Designing a nanobody against a Vibrio DUF2543 family protein

How can a binder grip a surface crowded with negative charge? This helical site on a DUF2543 family protein from Vibrio mixes aspartates and glutamates with hydrophobic side chains. Covering the hydrophobic parts risks stripping water from nearby carboxylates, which then need hydrogen bonds or positive charges in return.

Target sequence: MNESRTPQQNELMDKYYRPVNGSQQRSYDARTDLESHIMKVISKLEYSIDLFDDAIFSATEELESIDMDGQRKEDLLEVIHSLECDKSDFENQKICIERGMEEMCDRFEIETD

Starting nanobody: QVQLVESGGGLVQAGGSLRLSCGASGTTLSNAYVGWYRQASGKQRELVASIYRPSHTRYADSVKGRFTISRDNAKNTVYLQMNSLKPEDTAVYYCKALIYVGGSLLEYWGQGTQVTVSS

Structure prediction before any mutation:
């Protein structure tokens, strides 16, 4: 929209827009920062879910290596149950955040990768 | 109803190869812990290989480097590729799935398939 400006015109634009531009830019930056933070949270949730899967695999391997029923086997089943529940909670948190991200991006036409 | 269906067993000469398949119906194996077990006549059943996710595998020492477990989620099937077979690999091979559903870890077994390796 704007045509090319002289250096003097640009200086005047900068001088008188500085108070307005700062406020506007801080608002735009805050929305961009929010998207970036949400993507970081999603990444951290994904990493945590992978760690739960690592732990579940290791605990299940130990469970399957025990020859006799006993307290150790019962304790492992309880640990696996706890890990699965916590993993499910993280998966649900991730889904909820992803839905909120999609709604935000649709509303503001922000591309997600 | 969950069912595990095994296939690919048979008679093979030493040094040969077989590929066992474990297909599931009534559930998906994509998030299941799946193990291949074998039981030779007069012996205890032993874990041969296990897979949980594409990156989580484990093998018995006696089969490392010869056997490979893998998963094809599109076919809902887990495979055991057995290479360089030896007479001591002769056994009934079973697949077992552990599936976490409704707060419980549920166990399912296949019926078993005979693998016989001749000298």
């Amino acid at each position: 929209m704007n045509e090319s400006r002289t250096p003097q015109q640009n200086e005047l634009m900068d001088k008188y827009y500085r108070p307005v531009n700062g406020s506007q830019q801080r608002s735009y930056d805050a929305r961009t920062d929010l998207e970036s933070h949400i993507m970081k949270v999603i990444s951290k949730l994904e990493y945590s879910i992978d760690l739960f899967d690592d732990a579940i695999f290791s605990a299940t391997e130990e469970l399957e290596s025990i020859d006799m029923d006993g307290q150790r086997k019962e304790d492992l089943l309880e640990v696996i149950h706890s890990l699965e529940c916590d993993k499910s909670d993280f998966e649900n948190q991730k889904i909820c955040i992803e839905r909120g991200m999609e709604e935000m991006c649709d509303r503001f036409e922000i591309e997600t990768d | 109803q969950v069912q595990l269906v095994e296939s690919g067993g048979g008679l093979v000469q030493a040094g040969g190869s077989l590929r066992l398949s474990c297909g599931a119906s009534g559930t998906t194996l994509s998030n299941a812990y799946v193990g291949w077990y074998r039981q030779a006549s007069g012996k205890q059943r032993e874990l041969v290989a296990s897979i949980y996710r594409p990156s989580h595998t484990r093998y018995a020492d006696s089969v490392k480097g010869r056997f490979t477990i893998s998963r094809d989620n599109a076919k809902n099937t887990v495979y055991l590729q057995m290479n360089s077979l030896k007479p001591e690999d002769t056994a009934v091979y079973y697949c077992k799935a552990l599936i976490y559903v409704g707060g419980s870890l549920l166990e399912y077994w296949g019926q078993g398939t005979q693998v016989t390796v001749s000298s």

Numbering is sequential along each chain, with no antibody scheme applied. All structures and binding effects here are computed, and none has been tested by experiment. Each mutant is made from the best design so far, the incumbent, and compared with it.

1. What does R53K do in the binder's CDR2? It outperforms the starting design in silico and becomes the incumbent. Lysine, like arginine, rests against target D53 and near the positive target K87, but it lacks arginine's salt bridge to D53. The contacts do not explain the gain.

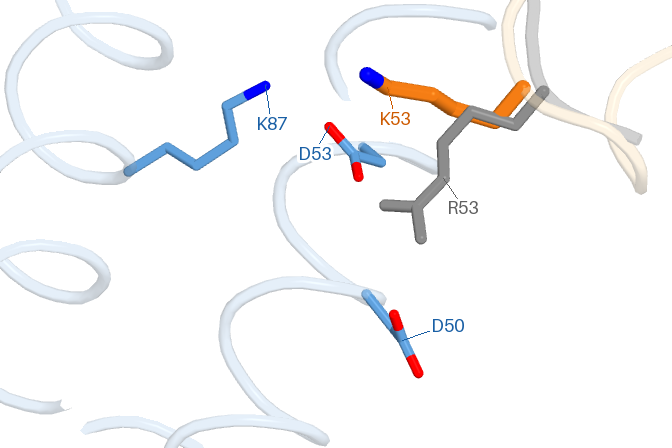
R53K near target D50, D53 and K87, with the old side chain gray, the new one orange and target residues blue. Only one of the repeated predictions is pictured each time, with dashes for its possible hydrogen bonds; the text goes by what most predictions agree on, which may be fewer bonds.

2. How does Y100L fare in CDR3? It underperforms the incumbent by a wide margin in silico. The tyrosine hydrogen-bonds to target H81 and lies against H81 and E84, whereas the mutant cannot be placed reliably. Leucine has neither ring nor hydroxyl, and either loss may matter.

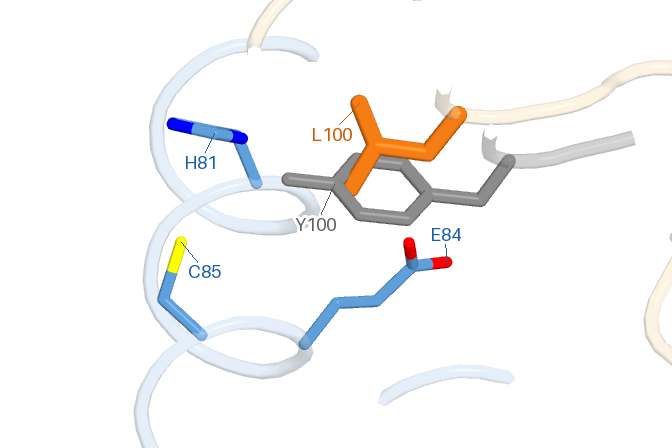
Y100L beside target H81, E84 and C85.

3. What comes of H56N in CDR2? The mutant ranks about level with the incumbent and is not kept. Asparagine preserves histidine's hydrogen bond to target D54 and contact with F57, but leaves D53. Elsewhere, binder Y52 gains a hydrogen bond to target E84 and binder R58 meets target F57, perhaps compensating.

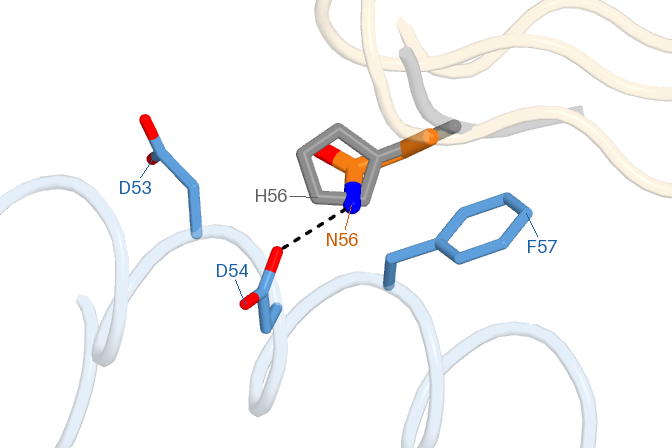
H56N with target D53, D54 and F57.

4. What about Y52H/Y100R, spanning CDR2 and CDR3? In silico, it underperforms heavily. Binder Y52 normally covers target D53, I56 and F57, while binder Y100 engages target H81 and E84. With both replaced, no dependable binding arrangement emerges, and their effects cannot be separated.

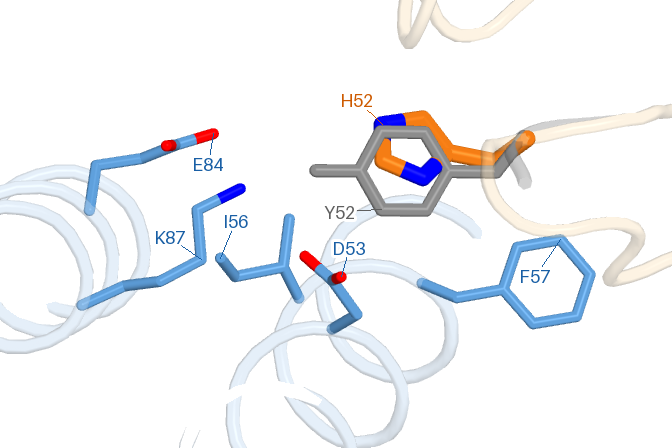
Y52H laid onto the earlier design's pose, near target D53, I56 and F57.

5. What follows from shortening the CDR3 leucines with L98V/L105G? The mutant underperforms in silico. The leucines lean on target E64 and L77, respectively, which their replacements only graze. Binder Y100 also leaves target H81 and hydrogen-bonds to T60, suggesting that one or both leucines help position the loop.

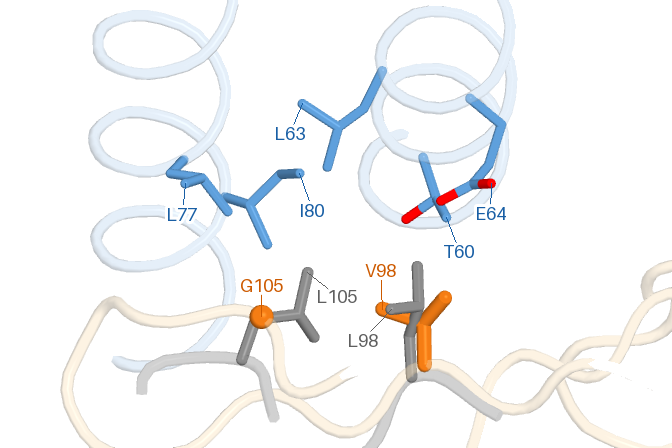
L98V/L105G with target T60, E64, L77 and I80.

6. How does Y33N/L105I, in CDR1 and CDR3, compare? It greatly underperforms in silico. In the incumbent, Y33 spreads over target F57, T60, E61 and E64 and hydrogen-bonds to E61, while binder L105 touches target L77. The mutant's placement is uncertain. Losing the broad ring is a plausible cause, though it is not isolated here.

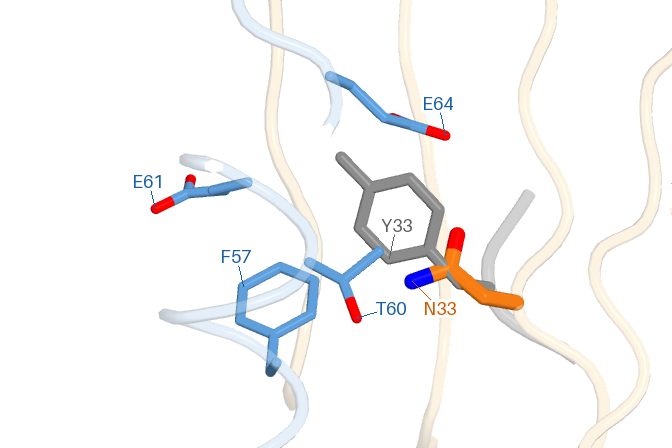
Y33N among target F57, T60, E61 and E64.

7. And Y33E/T57E, in CDR1 and CDR2? This pair underperforms severely in silico, with no convincing pose. It removes the ring of binder Y33 and replaces a threonine that only brushes target F57. Added carboxylates near an acidic surface may also bring repulsion.

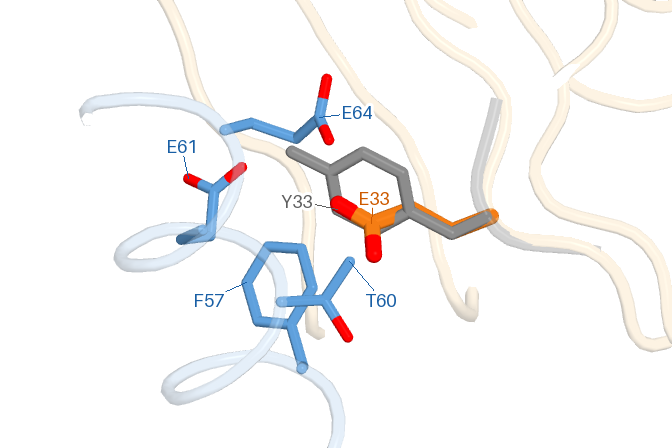
Y33E overlaid on the earlier pose, with target F57, T60, E61 and E64.

8. Where does H56R/L98M, in CDR2 and CDR3, land? In silico it underperforms by a long way. The histidine contacts target D53 and F57 and hydrogen-bonds to D54, and the leucine meets target E64. The longer replacements may fit poorly, but there is no trustworthy pose to show it.

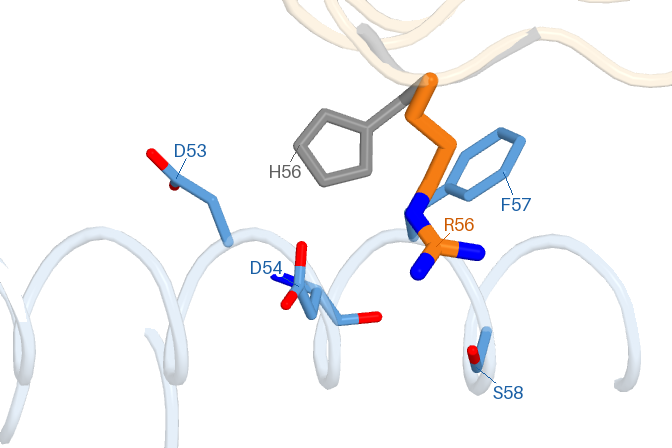
H56R set onto the earlier pose, beside target D53, D54 and F57.

9. What happens with S55R/H56N in CDR2? The mutant outperforms in silico, and both mutations join the incumbent. Serine has no steady partner, but arginine lies against target D50 and forms salt bridges with D50 and D54. Asparagine keeps the hydrogen bond to target D54. The gains at binder Y52 and R58 seen in mutant 3 recur, while binder Y33 leaves target E64 and binder G103 loses its backbone hydrogen bond to target H81. Since H56N alone changes little, the arginine probably supplies the benefit.

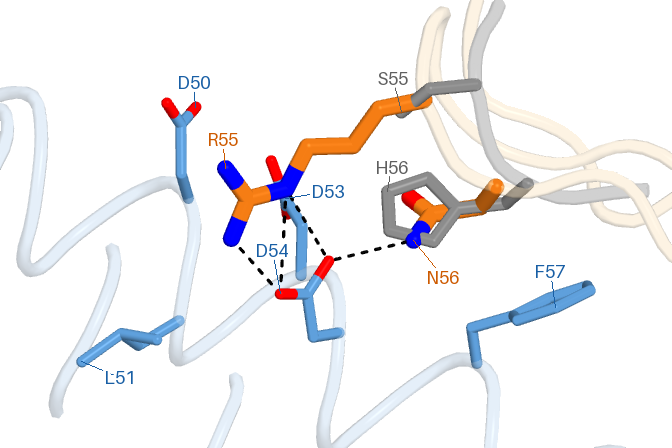
S55R/H56N with target D50, D53, D54 and F57.

10. What is the effect of I51Y/T57I in CDR2? It outperforms the incumbent in silico and takes its place. Both original residues merely skim target F57. The new isoleucine does likewise, the tyrosine has no lasting contact, and binder Y52 loses its hydrogen bond to target E84. These contacts leave the improvement unexplained.

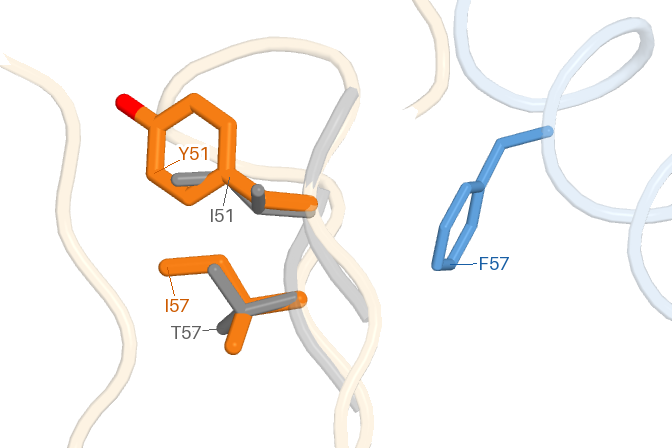
I51Y/T57I near target F57.

11. How does Y52D/L105F, in CDR2 and CDR3, perform? It underperforms sharply in silico. Binder Y52 covers target D53, I56 and F57 and hydrogen-bonds to K87, while binder L105 meets target L77. The mutant has no reliable pose. Aspartate near target D53 seems unfavorable, but the bulkier phenylalanine could contribute.

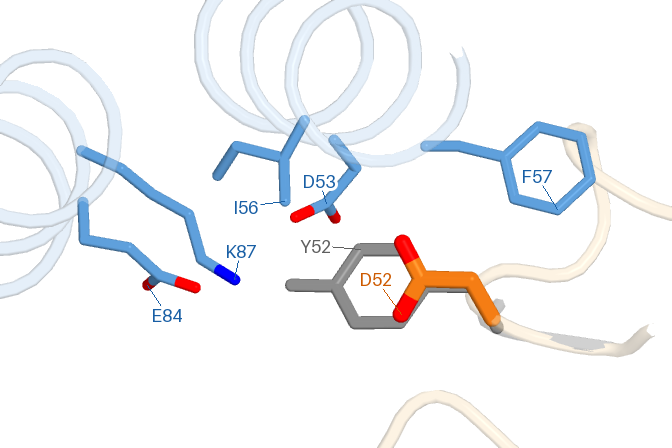
Y52D superimposed on the earlier pose, with target D53, I56, F57 and K87.

12. What does Y100D do in CDR3? The mutant underperforms by a large margin in silico. Tyrosine's contacts with target H81 and E84 give way to an uncertain placement. As leucine also fares badly here, the missing tyrosine probably matters beyond any repulsion from E84.

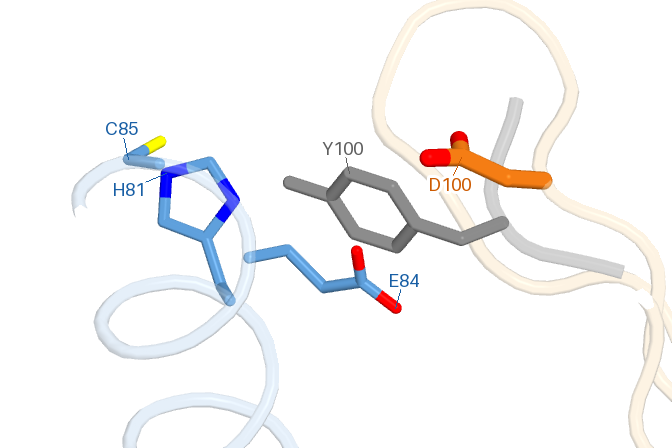
Y100D laid onto the earlier pose, near target H81, E84 and C85.

13. What about adding a methyl group in CDR2 with S50T? It roughly matches the incumbent in silico, so serine stays. Both hydroxyls hydrogen-bond to target E61, which may explain the tolerance, although the binder's framework Y37 loses its hydrogen bond to target E64.

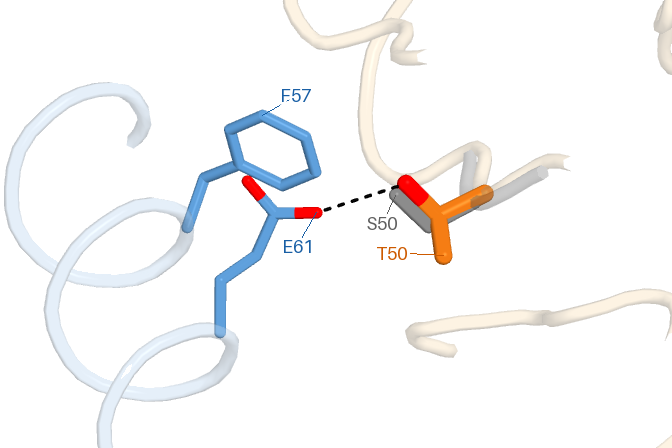
S50T beside target F57 and E61.

14. How does Y33R fare in CDR1? In silico, it underperforms markedly, falling far behind. Arginine retains contact with target F57, T60 and E61 and makes salt bridges with E61 and E64, but binder S50 loses its hydrogen bond to target E61. Complementary charge apparently cannot replace the ring's fit.

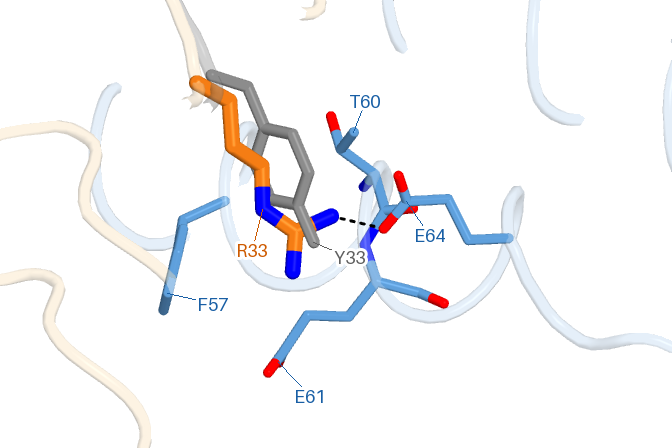
Y33R among target F57, T60, E61 and E64.

15. What results from R55H/L98K, across CDR2 and CDR3? The pair heavily underperforms in silico. Histidine still touches target D50 and hydrogen-bonds to D54, but arginine's salt bridges vanish. Lysine keeps leucine's contact with target E64 and adds a salt bridge. The lost bridges, the cost of burying lysine, or both may outweigh that addition.

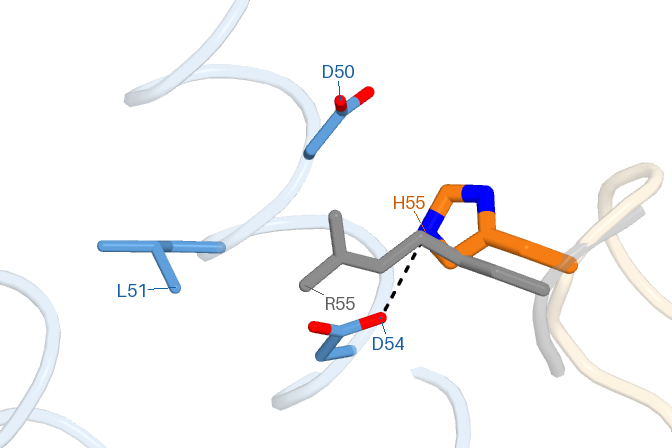
R55H with target D50, L51 and D54.

16. And enlarging residues in CDR2 and CDR3 with Y52W/G103S? This mutant underperforms in silico. Tryptophan covers target D53, I56 and F57 but lacks tyrosine's hydrogen bond to K87. Serine settles against target H81, which glycine hardly reaches, and the backbone of binder G102 hydrogen-bonds to that histidine. The lost hydroxyl or reduced loop flexibility could be responsible.

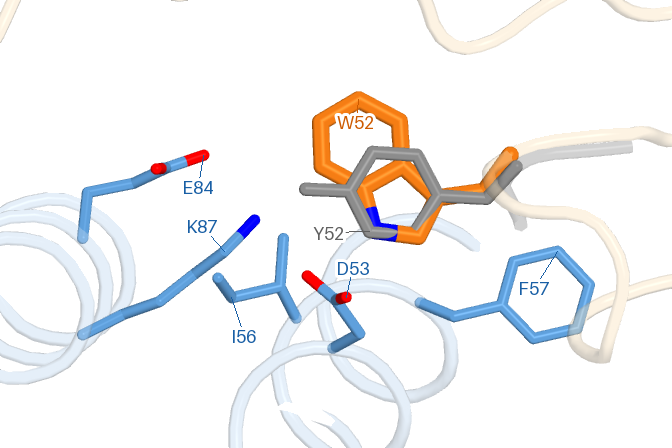
Y52W near target D53, I56, F57 and K87.

17. Where does Y33F/G103D, in CDR1 and CDR3, stand? It underperforms the incumbent in silico. Phenylalanine preserves the ring's contacts but cannot hydrogen-bond to target E61. Aspartate presses against target H81, and binder Y52 regains its hydrogen bond to target E84. Either the missing hydroxyl or the added negative charge may be costly.

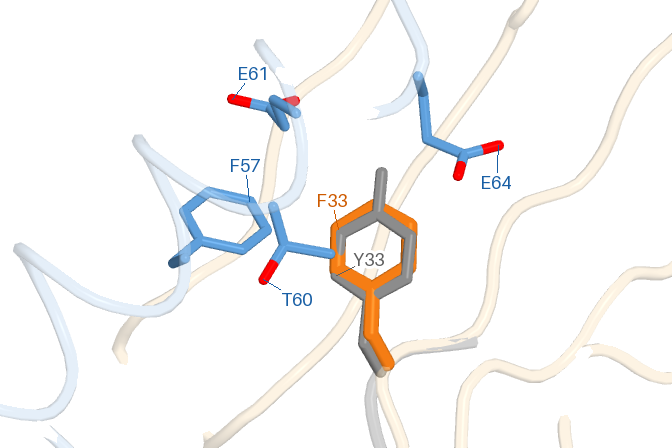
Y33F with target F57, T60, E61 and E64.

18. What comes of S50D/L105I, in CDR2 and CDR3? In silico, the mutant underperforms. Isoleucine maintains contact with target L77. The aspartate meets target F57 and E61, putting like charges together where serine offers a hydrogen bond. Binder Y33 disengages from target E61, and binder Y37 loses its hydrogen bond to target E64. Repulsion is the likely cause, though neither mutation is tested alone.

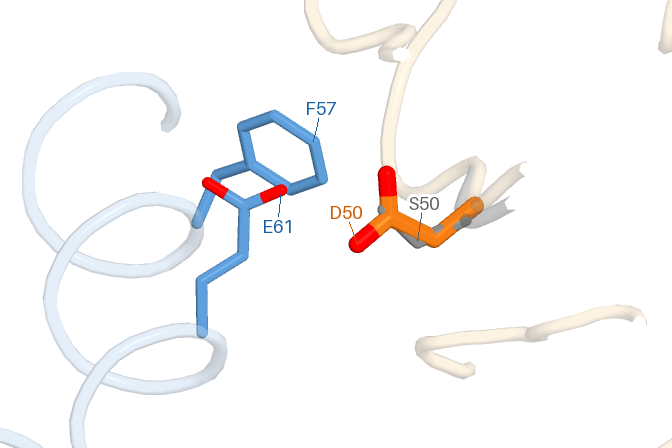
S50D beside target F57 and E61.

The best design overall carries I51Y/R53K/S55R/H56N/T57I. It far outperforms the starting nanobody in silico, and its interface is predicted with moderate confidence.

Final sequence: QVQLVESGGGLVQAGGSLRLSCGASGTTLSNAYVGWYRQASGKQRELVASYYKPRNIRYADSVKGRFTISRDNAKNTVYLQMNSLKPEDTAVYYCKALIYVGGSLLEYWGQGTQVTVSS

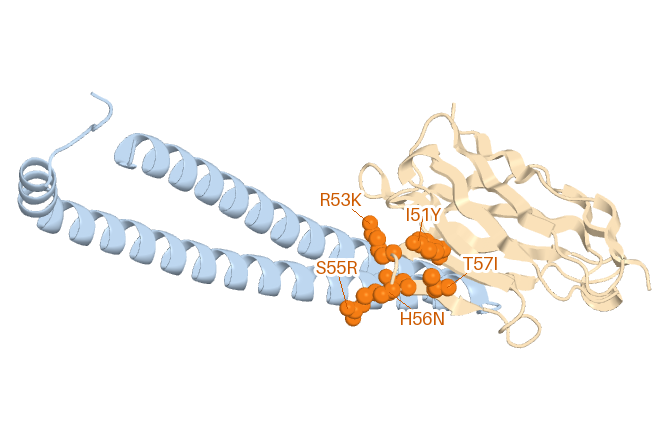
The whole final complex, with the target pale blue, the binder pale orange and side chains that differ from the start as orange spheres.

What does this target want from a binder? The predictions favor tyrosines at binder positions 33, 52 and 100, where the rings cover the helices and the side chains hydrogen-bond to target E61, K87 and H81, respectively. Single mutants support this at 33 and 100, while the evidence at 52 comes only from pairs.

Around these, the models favor binder R55 reaching target D50 and D54, and a small hydroxyl side chain at binder position 50 facing target E61. Lysine is preferred to arginine at binder position 53, and either histidine or asparagine serves at 56. Binder L98 and L105 supply packing, while Y37, R58 and K96, never varied, provide polar partners for target E61 and E64. I51Y/T57I helps as a pair for no evident reason.

The predictions argue against replacing the interface tyrosines, shrinking both CDR3 leucines, or adding acidic residues near the target's carboxylates. Positive charge appears most useful where it reaches acidic partners without displacing a side chain that already fits.